A binder for this site on 50S ribosomal protein L7 from Vagococcus faced a problem of mixed chemistry. Leucine and phenylalanine side chains lay close to several lysines, so the same small surface offered hydrocarbon to bury and charges that are costly to remove from water.

Target sequence: MTNKDKFLNLLGLATKAGKLISGDETTLKGVRSGKPKLVIVATDASEATIKKFRDKCDYYETPILVTCTKAELSYAIGKSRAIIGVCDNGFSRKMSELMKEE

Starting minibinder, 78 residues: MSPSERAEAARFLHALKMFAEILSDETGIPVEELKSMAAELQAEYLSRYPNEPADRVEAMVLRALERDVRRLARRRRQ

The two are predicted to dock like this:
Amino acid sequence: MTNKDKFLNLLGLATKAGKLISGDETTLKGVRSGKPKLVIVATDASEATIKKFRDKCDYYETPILVTCTKAELSYAIGKSRAIIGVCDNGFSRKMSELMKEE
Amino acid sequence: MSPSERAEAARFLHALKMFAEILSDETGIPVEELKSMAAELQAEYLSRYPNEPADRVEAMVLRALERDVRRLARRRRQ
């Protein structure tokens, strides 16, 4: 399995474990309050959306990954979402490690 | 089991072993012990609930693994 496959597989498990928030407004509110430990934004989100989340995550010192298409993310979590917040330190660390190797 | 059911079981087991790595980091229990527990638990639940939807069995296994590992961690601290 590729690291991207492992990442998406683990994202599906985080959904089943109840460790995610998702959606533009929900995730943005969560970043402001420190709830997600990692933010994931789809590669095919608009430039404006990507910039918005990069800027907010930088301000609130929340790690962010721009990775995977909306279709891939949505399939993994079972609902149509371009933006996901991971609300567990263990999942967040492991998911970041999988994607750091490029 | 059908080919698609075997593929899903293998996919879930890989994810569950990554969860075991997370739990090992949190509890200090050796990772290979937790991976073995995960594999045994999934095999038992697939055998016990052959007619349940995969998502339901997966949720049951996830909860059982986390519960069993945290219980084990508490016992080893006493």
């Amino acid at each position: 399995m590729t690291n991207k496959d492992k990442f998406l597989n683990l994202l599906g498990l985080a959904t089943k474990a109840g460790k995610l928030i998702s959606g533009d407004e929900t995730t943005l509110k969560g970043v402001r309050s420190g709830k997600p430990k990692l933010v994931i934004v789809a590669t095919d989100a608009s430039e404006a959306t990507i910039k918005k989340f990069r800027d907010k995550c930088d301000y609130y010192e929340t790690p962010i990954l721009v990775t995977c298409t909306k279709a891939e993310l949505s399939y993994a979590i079972g609902k149509s979402r371009a933006i996901i917040g991971v609300c567990d330190n263990g999942f967040s660390r492991k998911m970041s490690e999988l994607m750091k190797e490029e | 089991m059908s080919p698609s059911e075997r593929a899903e079981a293998a996919r879930f087991l890989h994810a569950l072993k990554m969860f075991a790595e997370i739990l090992s980091d949190e509890t200090g229990i050796p990772v290979e012990e937790l991976k073995s527990m995960a594999a045994e638990l999934q095999a038992e639940y697939l055998s016990r609930y052959p007619n349940e939807p995969a998502d339901r069995v997966e949720a049951m296994v996830l909860r059982a693994l986390e519960r069993d590992v945290r219980r084990l961690a508490r016992r080893r601290r006493q």

All structures and binding outcomes described here came from computational prediction, and none was measured.

The starting binder met the target with its first and third helices. On helix 1, Phe12, Ala15 and Phe19 gathered around the target's Leu13, Met18 lay against its Lys6 and Leu10, and Glu21 and Ile22 reached the target helix bearing Phe91 and Lys94. On helix 3, Asp55, Glu58 and Leu62 faced the target's Lys16. Each step began from the best design so far.

In this binder, I22N was predicted to reduce binding sharply. Ile22 had rested against the target's Gly90, Phe91 and Lys94, and with asparagine there the binder could not be placed with confidence. A polar amide probably suited neither the aromatic ring nor the hydrocarbon stem of the lysine. The starting design was retained.

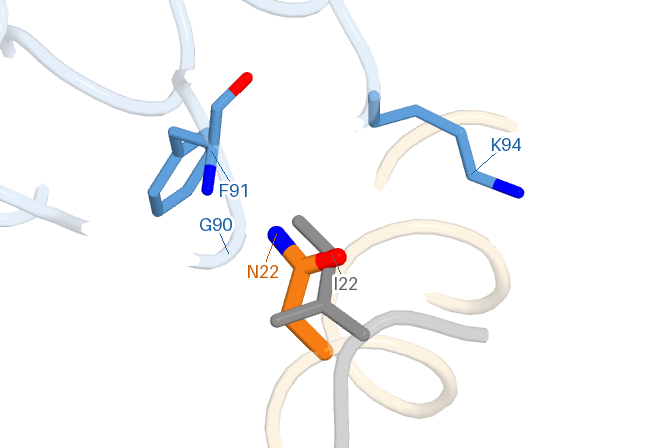
I22N beside target Gly90, Phe91 and Lys94, with the old side chain in gray, the new one in orange and target residues in blue. These views use one predicted model apiece and draw its polar contacts as dashes; the text counts only contacts that most of the models share.

Owing to R11I/I22M, the modeled complex weakened greatly. The binder's Arg11 had formed a backbone hydrogen bond with the target's Asn9, whereas Ile11 found no lasting partner. Met22 kept the neighbors of isoleucine, but the binder's Phe12 and Phe19 left target Leu13, and Glu21 lost its salt bridge to target Lys94. This step alone could not divide the blame, and both substitutions were dropped.

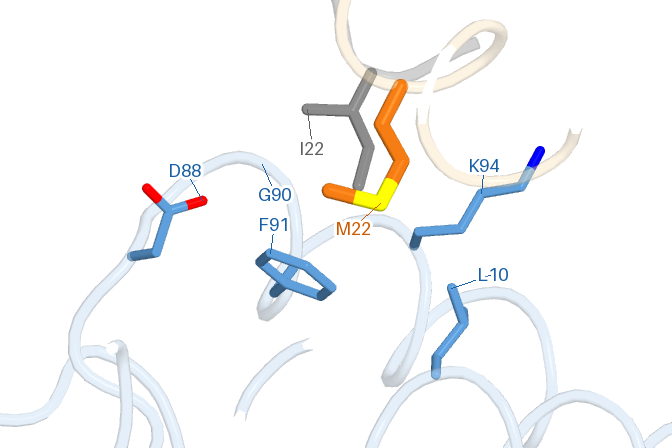
I22M, from R11I/I22M, among target Leu10, Asp88, Gly90, Phe91 and Lys94.

When R11Q was modeled, the complex with the target was destabilized. Glutamine can form hydrogen bonds, yet the bond to target Asn9 disappeared, as did the contact between the binder's Phe12 and target Leu13. Because the lost bond involved backbone, arginine may have acted indirectly, by influencing how helix 1 sat. Arg11 stayed.

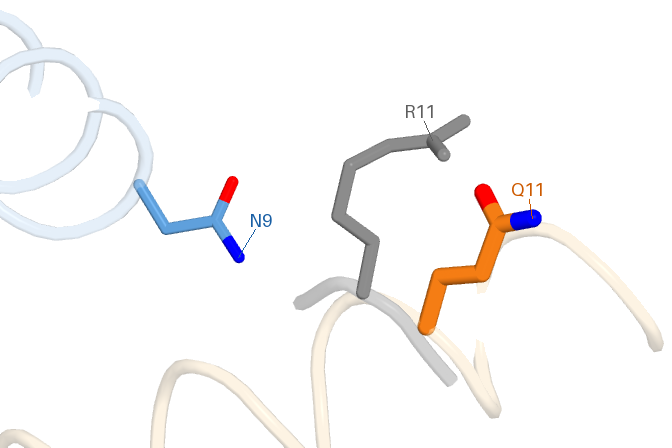
R11Q next to target Asn9.

With L16W, recognition of the target was expected to deteriorate severely. Leu16, on the binder's helix 1, only grazed target Leu13, and tryptophan did no more. Meanwhile Arg11 lost its bond to target Asn9, and Phe12 came away from Leu13. The bulky indole may have unsettled the helix without covering more of the target, and it was not kept.

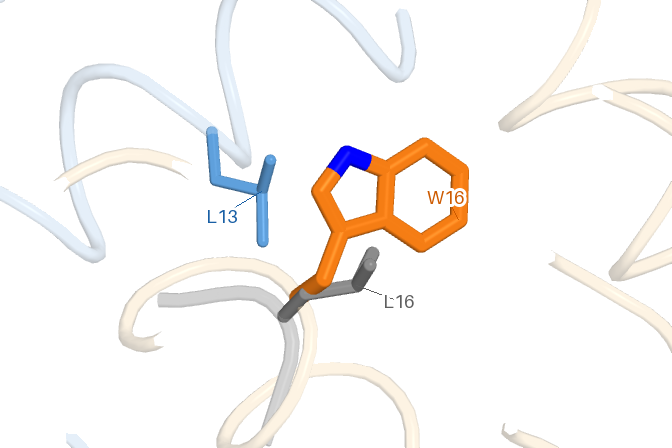
L16W alongside target Leu13.

Once A15I/E26R was made, the binder was predicted to grip the target far more loosely than the best design so far did. Locally, both helix 1 substitutions gained something. Ile15 touched target Asn9 as well as Leu13, and Arg26 turned a like-charge approach to target Asp88 into a salt bridge, although it also neared the positive Lys19.

Elsewhere, however, the binder lost the Arg11 bond to Asn9, the Phe12 contact with Leu13 and the packing of Glu58 against Lys16. A branched side chain in place of alanine may have acted as a wedge, but its effect was not isolated. The pair was discarded.

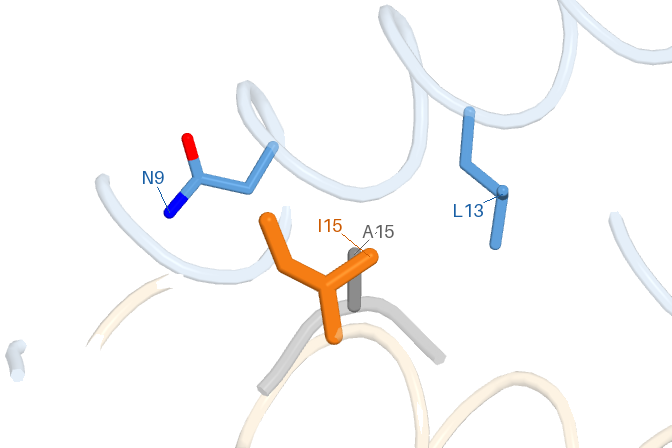
A15I, from A15I/E26R, with target Asn9 and Leu13.

For L62D, the computed verdict on binding was severe impairment. Leu62, on the binder's helix 3, had covered the target's Leu13, Lys16 and Ala17, and the variant had no reliable bound arrangement. Although a lysine was nearby, the cost of burying a carboxylate against leucine and alanine probably outweighed any attraction. The starting design remained the best so far.

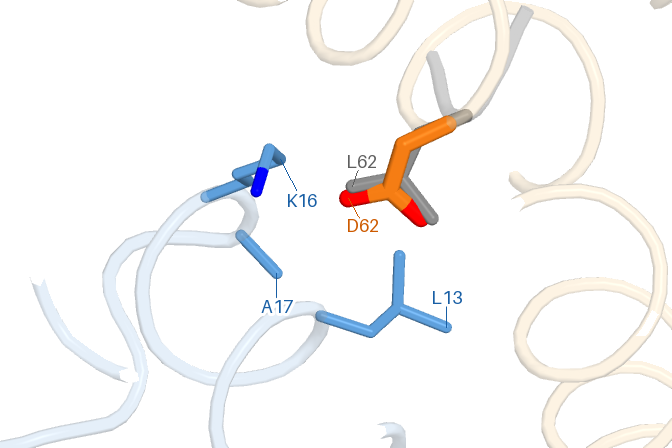
L62D facing target Leu13, Lys16 and Ala17.

In this binder, R76L reduced predicted binding. Position 76 lay near the end of helix 3, where neither arginine nor leucine made persistent contact with the target. The bond between the binder's Arg11 and target Asn9 was lost, but the contacts did not explain why. The substitution was set aside.

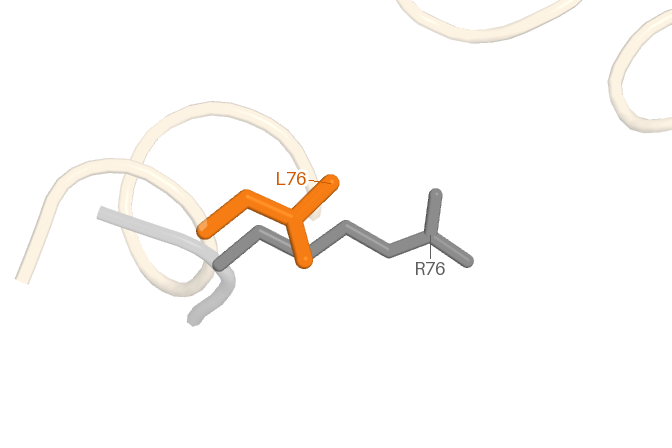
R76L, with no target residue near enough to be drawn.

Owing to I22M alone, the predicted complex weakened greatly, so this substitution did not need R11I to do harm. Methionine still lay against target Gly90, Phe91 and Lys94, but farther along the helix the binder's Arg11 and Phe12 lost their holds on Asn9 and Leu13. Taken with I22N, this suggested that the site favored the compact, branched shape of isoleucine as well as its hydrophobicity. Ile22 was kept.

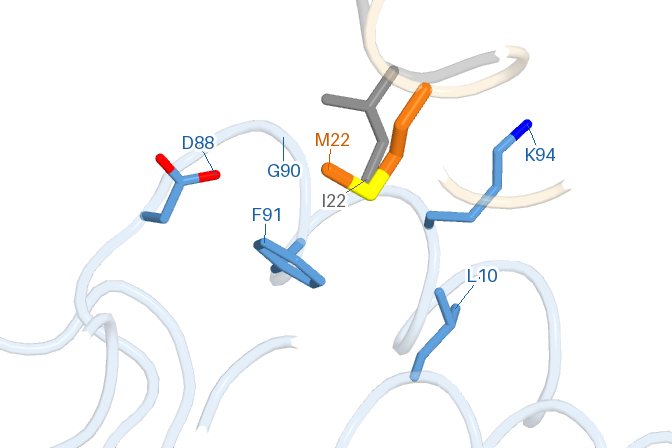
I22M on its own, among target Leu10, Asp88, Gly90, Phe91 and Lys94.

When H14W was modeled, the complex was destabilized. His14, on the binder's helix 1, had leaned on the target's Met1, whereas tryptophan lay against Asn9. The binder's Phe12 parted from target Leu13, and Met18 from target Lys6. Accommodating the larger ring apparently cost neighboring contacts, and the substitution was not carried forward.

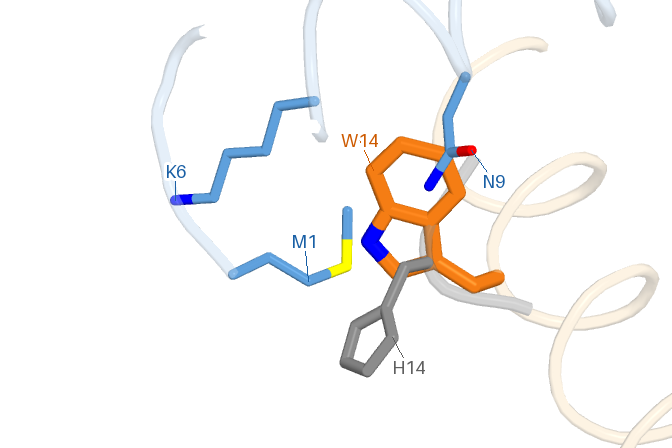
H14W near target Met1, Lys6 and Asn9.

With L16G/D55N, predicted recognition of the target deteriorated drastically. The binder's Leu16 had brushed target Leu13 and its Asp55 had formed a salt bridge with target Lys16, but no trustworthy placement emerged for the variant. Glycine tends to destabilize helices, and asparagine lacks the charge for an ion pair. Either could have been responsible, and neither was kept.

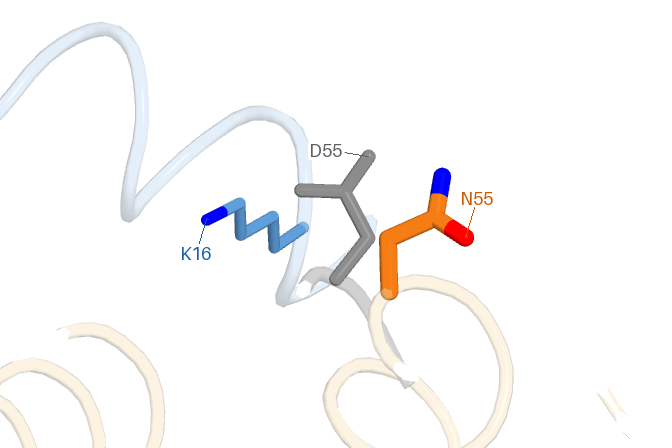
D55N, from L16G/D55N, beside target Lys16.

Once R11N/F19D was made, the binder was expected to hold the target much more loosely than the best design so far. Arg11 had bonded to target Asn9, and Phe19 had spanned target Leu13 and Phe91. The variant's position was too uncertain for new contacts to be assigned. Putting a charge on that nonpolar patch was a plausible cause, although other replacements of Arg11 had also fared poorly. The starting design again stood.

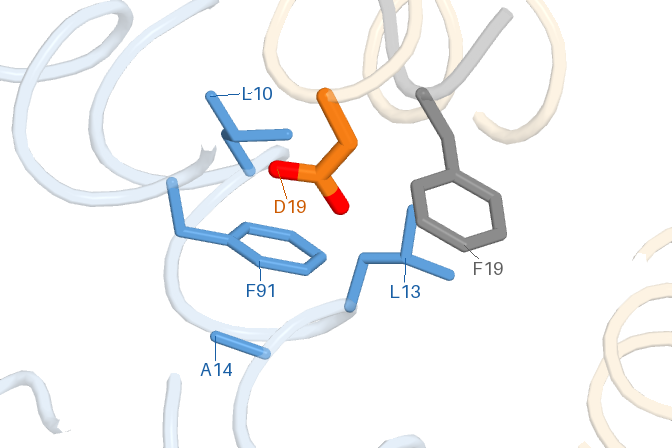
F19D, with the variant laid onto the earlier design's pose, near target Leu10, Leu13, Ala14 and Phe91.

For H14D, the computed verdict on binding was a large improvement. Where the binder's histidine had packed against target Met1, aspartate only skimmed Met1 and Asn9, so these contacts did not account for the gain. One inference, consistent with the tryptophan result, was that this edge position suited a small acidic residue near a lysine-rich surface. The H14D variant became the best design so far.

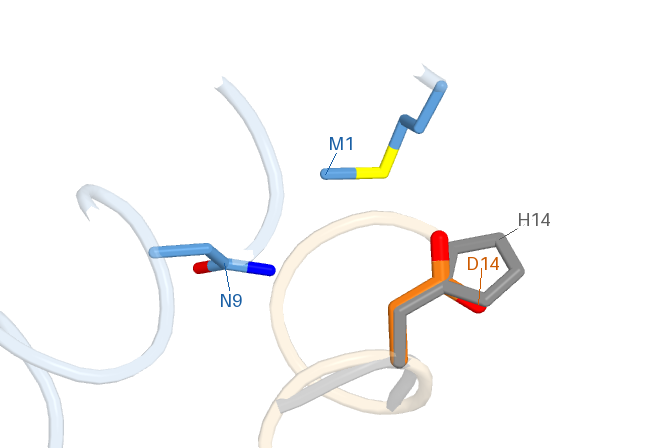
H14D with target Met1 and Asn9.

In this binder, now carrying Asp14, A15M/E21K strongly reduced predicted binding. Glu21 had formed a salt bridge with target Lys94, whereas Lys21 made no stable contact. Met15 stayed on target Leu13, but Phe12 left it, and Arg11 lost both its backbone bond and the side-chain bond it had by then made to target Asn9. New interactions, from the binder's Glu26 to the backbone of target Gly90 and from Glu66 to target Lys19, did not compensate, and Glu66 also approached the target's negative Asp88. Charge reversal and crowding may both have contributed. The pair was dropped.

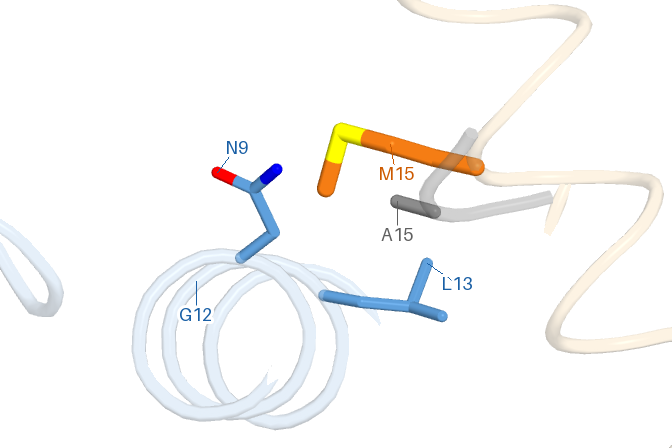
A15M, from A15M/E21K, beside target Asn9, Gly12 and Leu13.

Owing to R11L/E21K, the modeled complex became much weaker. Leu11 made only glancing contact with target Asn9, where arginine had hydrogen-bonded, and the salt bridge to target Lys94 vanished again. The recurrence suggested that a lysine at binder position 21 was poorly matched to the lysine opposite, although E21K was never examined alone. The H14D design was retained.

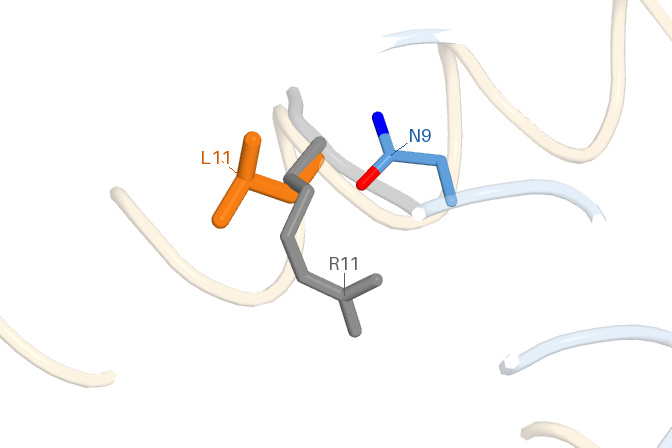
R11L, from R11L/E21K, next to target Asn9.

When A59T/L62A was modeled, the complex with the target was stabilized. On helix 3, Ala62 still touched target Leu13, Lys16 and Ala17, while Thr59 lightly met Lys16 from a position that had lacked a regular partner. New packing appeared between the binder's Ala15 and target Asn9, Leu16 and target Leu13, and Asp55 and target Lys16. A smaller residue at 62 may have let both helices settle closer, but threonine's share could not be separated. Both substitutions joined H14D in the best design so far.

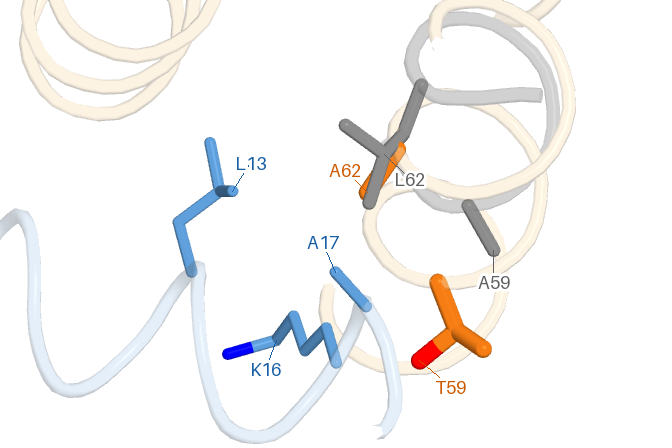
A59T/L62A facing target Leu13, Lys16 and Ala17.

With E58L/A62M, recognition of the target was predicted to deteriorate steeply. Leu58 still lay against target Lys16 but could not replace glutamate's salt bridge, and Met62 retained target Leu13 while losing Lys16 and Ala17. The binder's Arg11 moved away from the like charge of Lys16, yet also lost its hydrogen bonds to target Asn9. The missing charge, the added bulk or both may have disturbed the fit, and the pair was rejected.

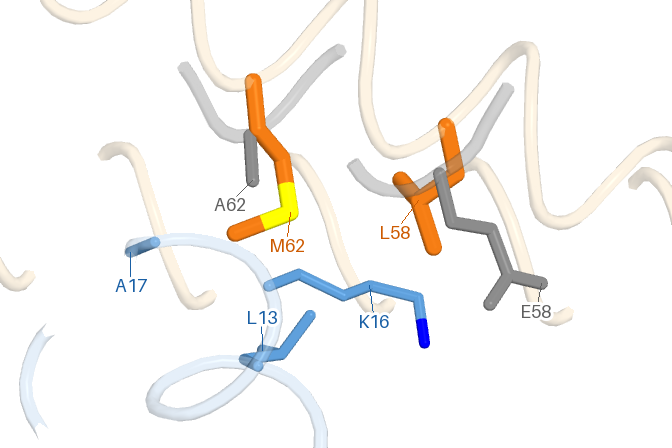
E58L/A62M with target Leu13, Lys16 and Ala17.

The best design overall carried H14D/A59T/L62A. It ranked far above the start, and its interface was predicted with confidence.

Final sequence: MSPSERAEAARFLDALKMFAEILSDETGIPVEELKSMAAELQAEYLSRYPNEPADRVETMVARALERDVRRLARRRRQ

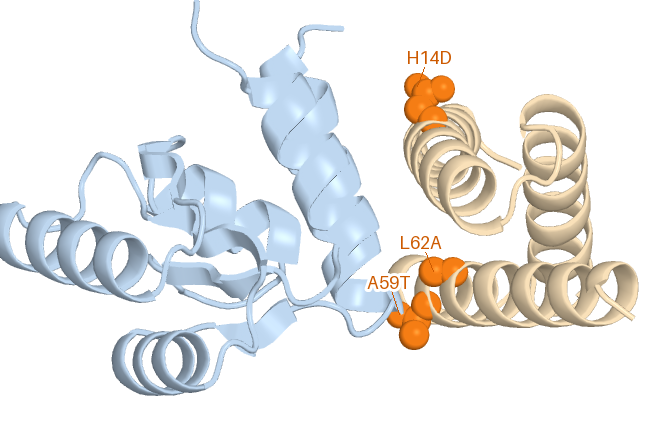
The whole final complex, with the target in pale blue, the binder in pale orange and side chains that differ from the start as orange spheres.

The predictions favored a closely fitted nonpolar center over the target's Leu10, Leu13 and Phe91. The binder supplied it through Phe12, Ala15, Leu16, Met18, Phe19 and Ile22 on helix 1, together with Ala62 on helix 3. Single substitutions supported isoleucine over methionine or asparagine at 22, and leucine over tryptophan at 16. The preference for small side chains at 15 and 62 rested on paired substitutions and was less certain.

Around that center, the models favored acidic binder residues opposite the target's lysines: Glu21 at Lys94, Asp55 and Glu58 at Lys16, and Glu66 at Lys19. They also favored Arg11 bonded to target Asn9 and aspartate at the edge position 14, while Arg63 bonded to the backbone of target Lys16 in the final complex. The changes they disfavored were polar or charged groups in the nonpolar center, extra bulk at positions 14 to 16, and combinations that removed an acid from a salt bridge with a target lysine.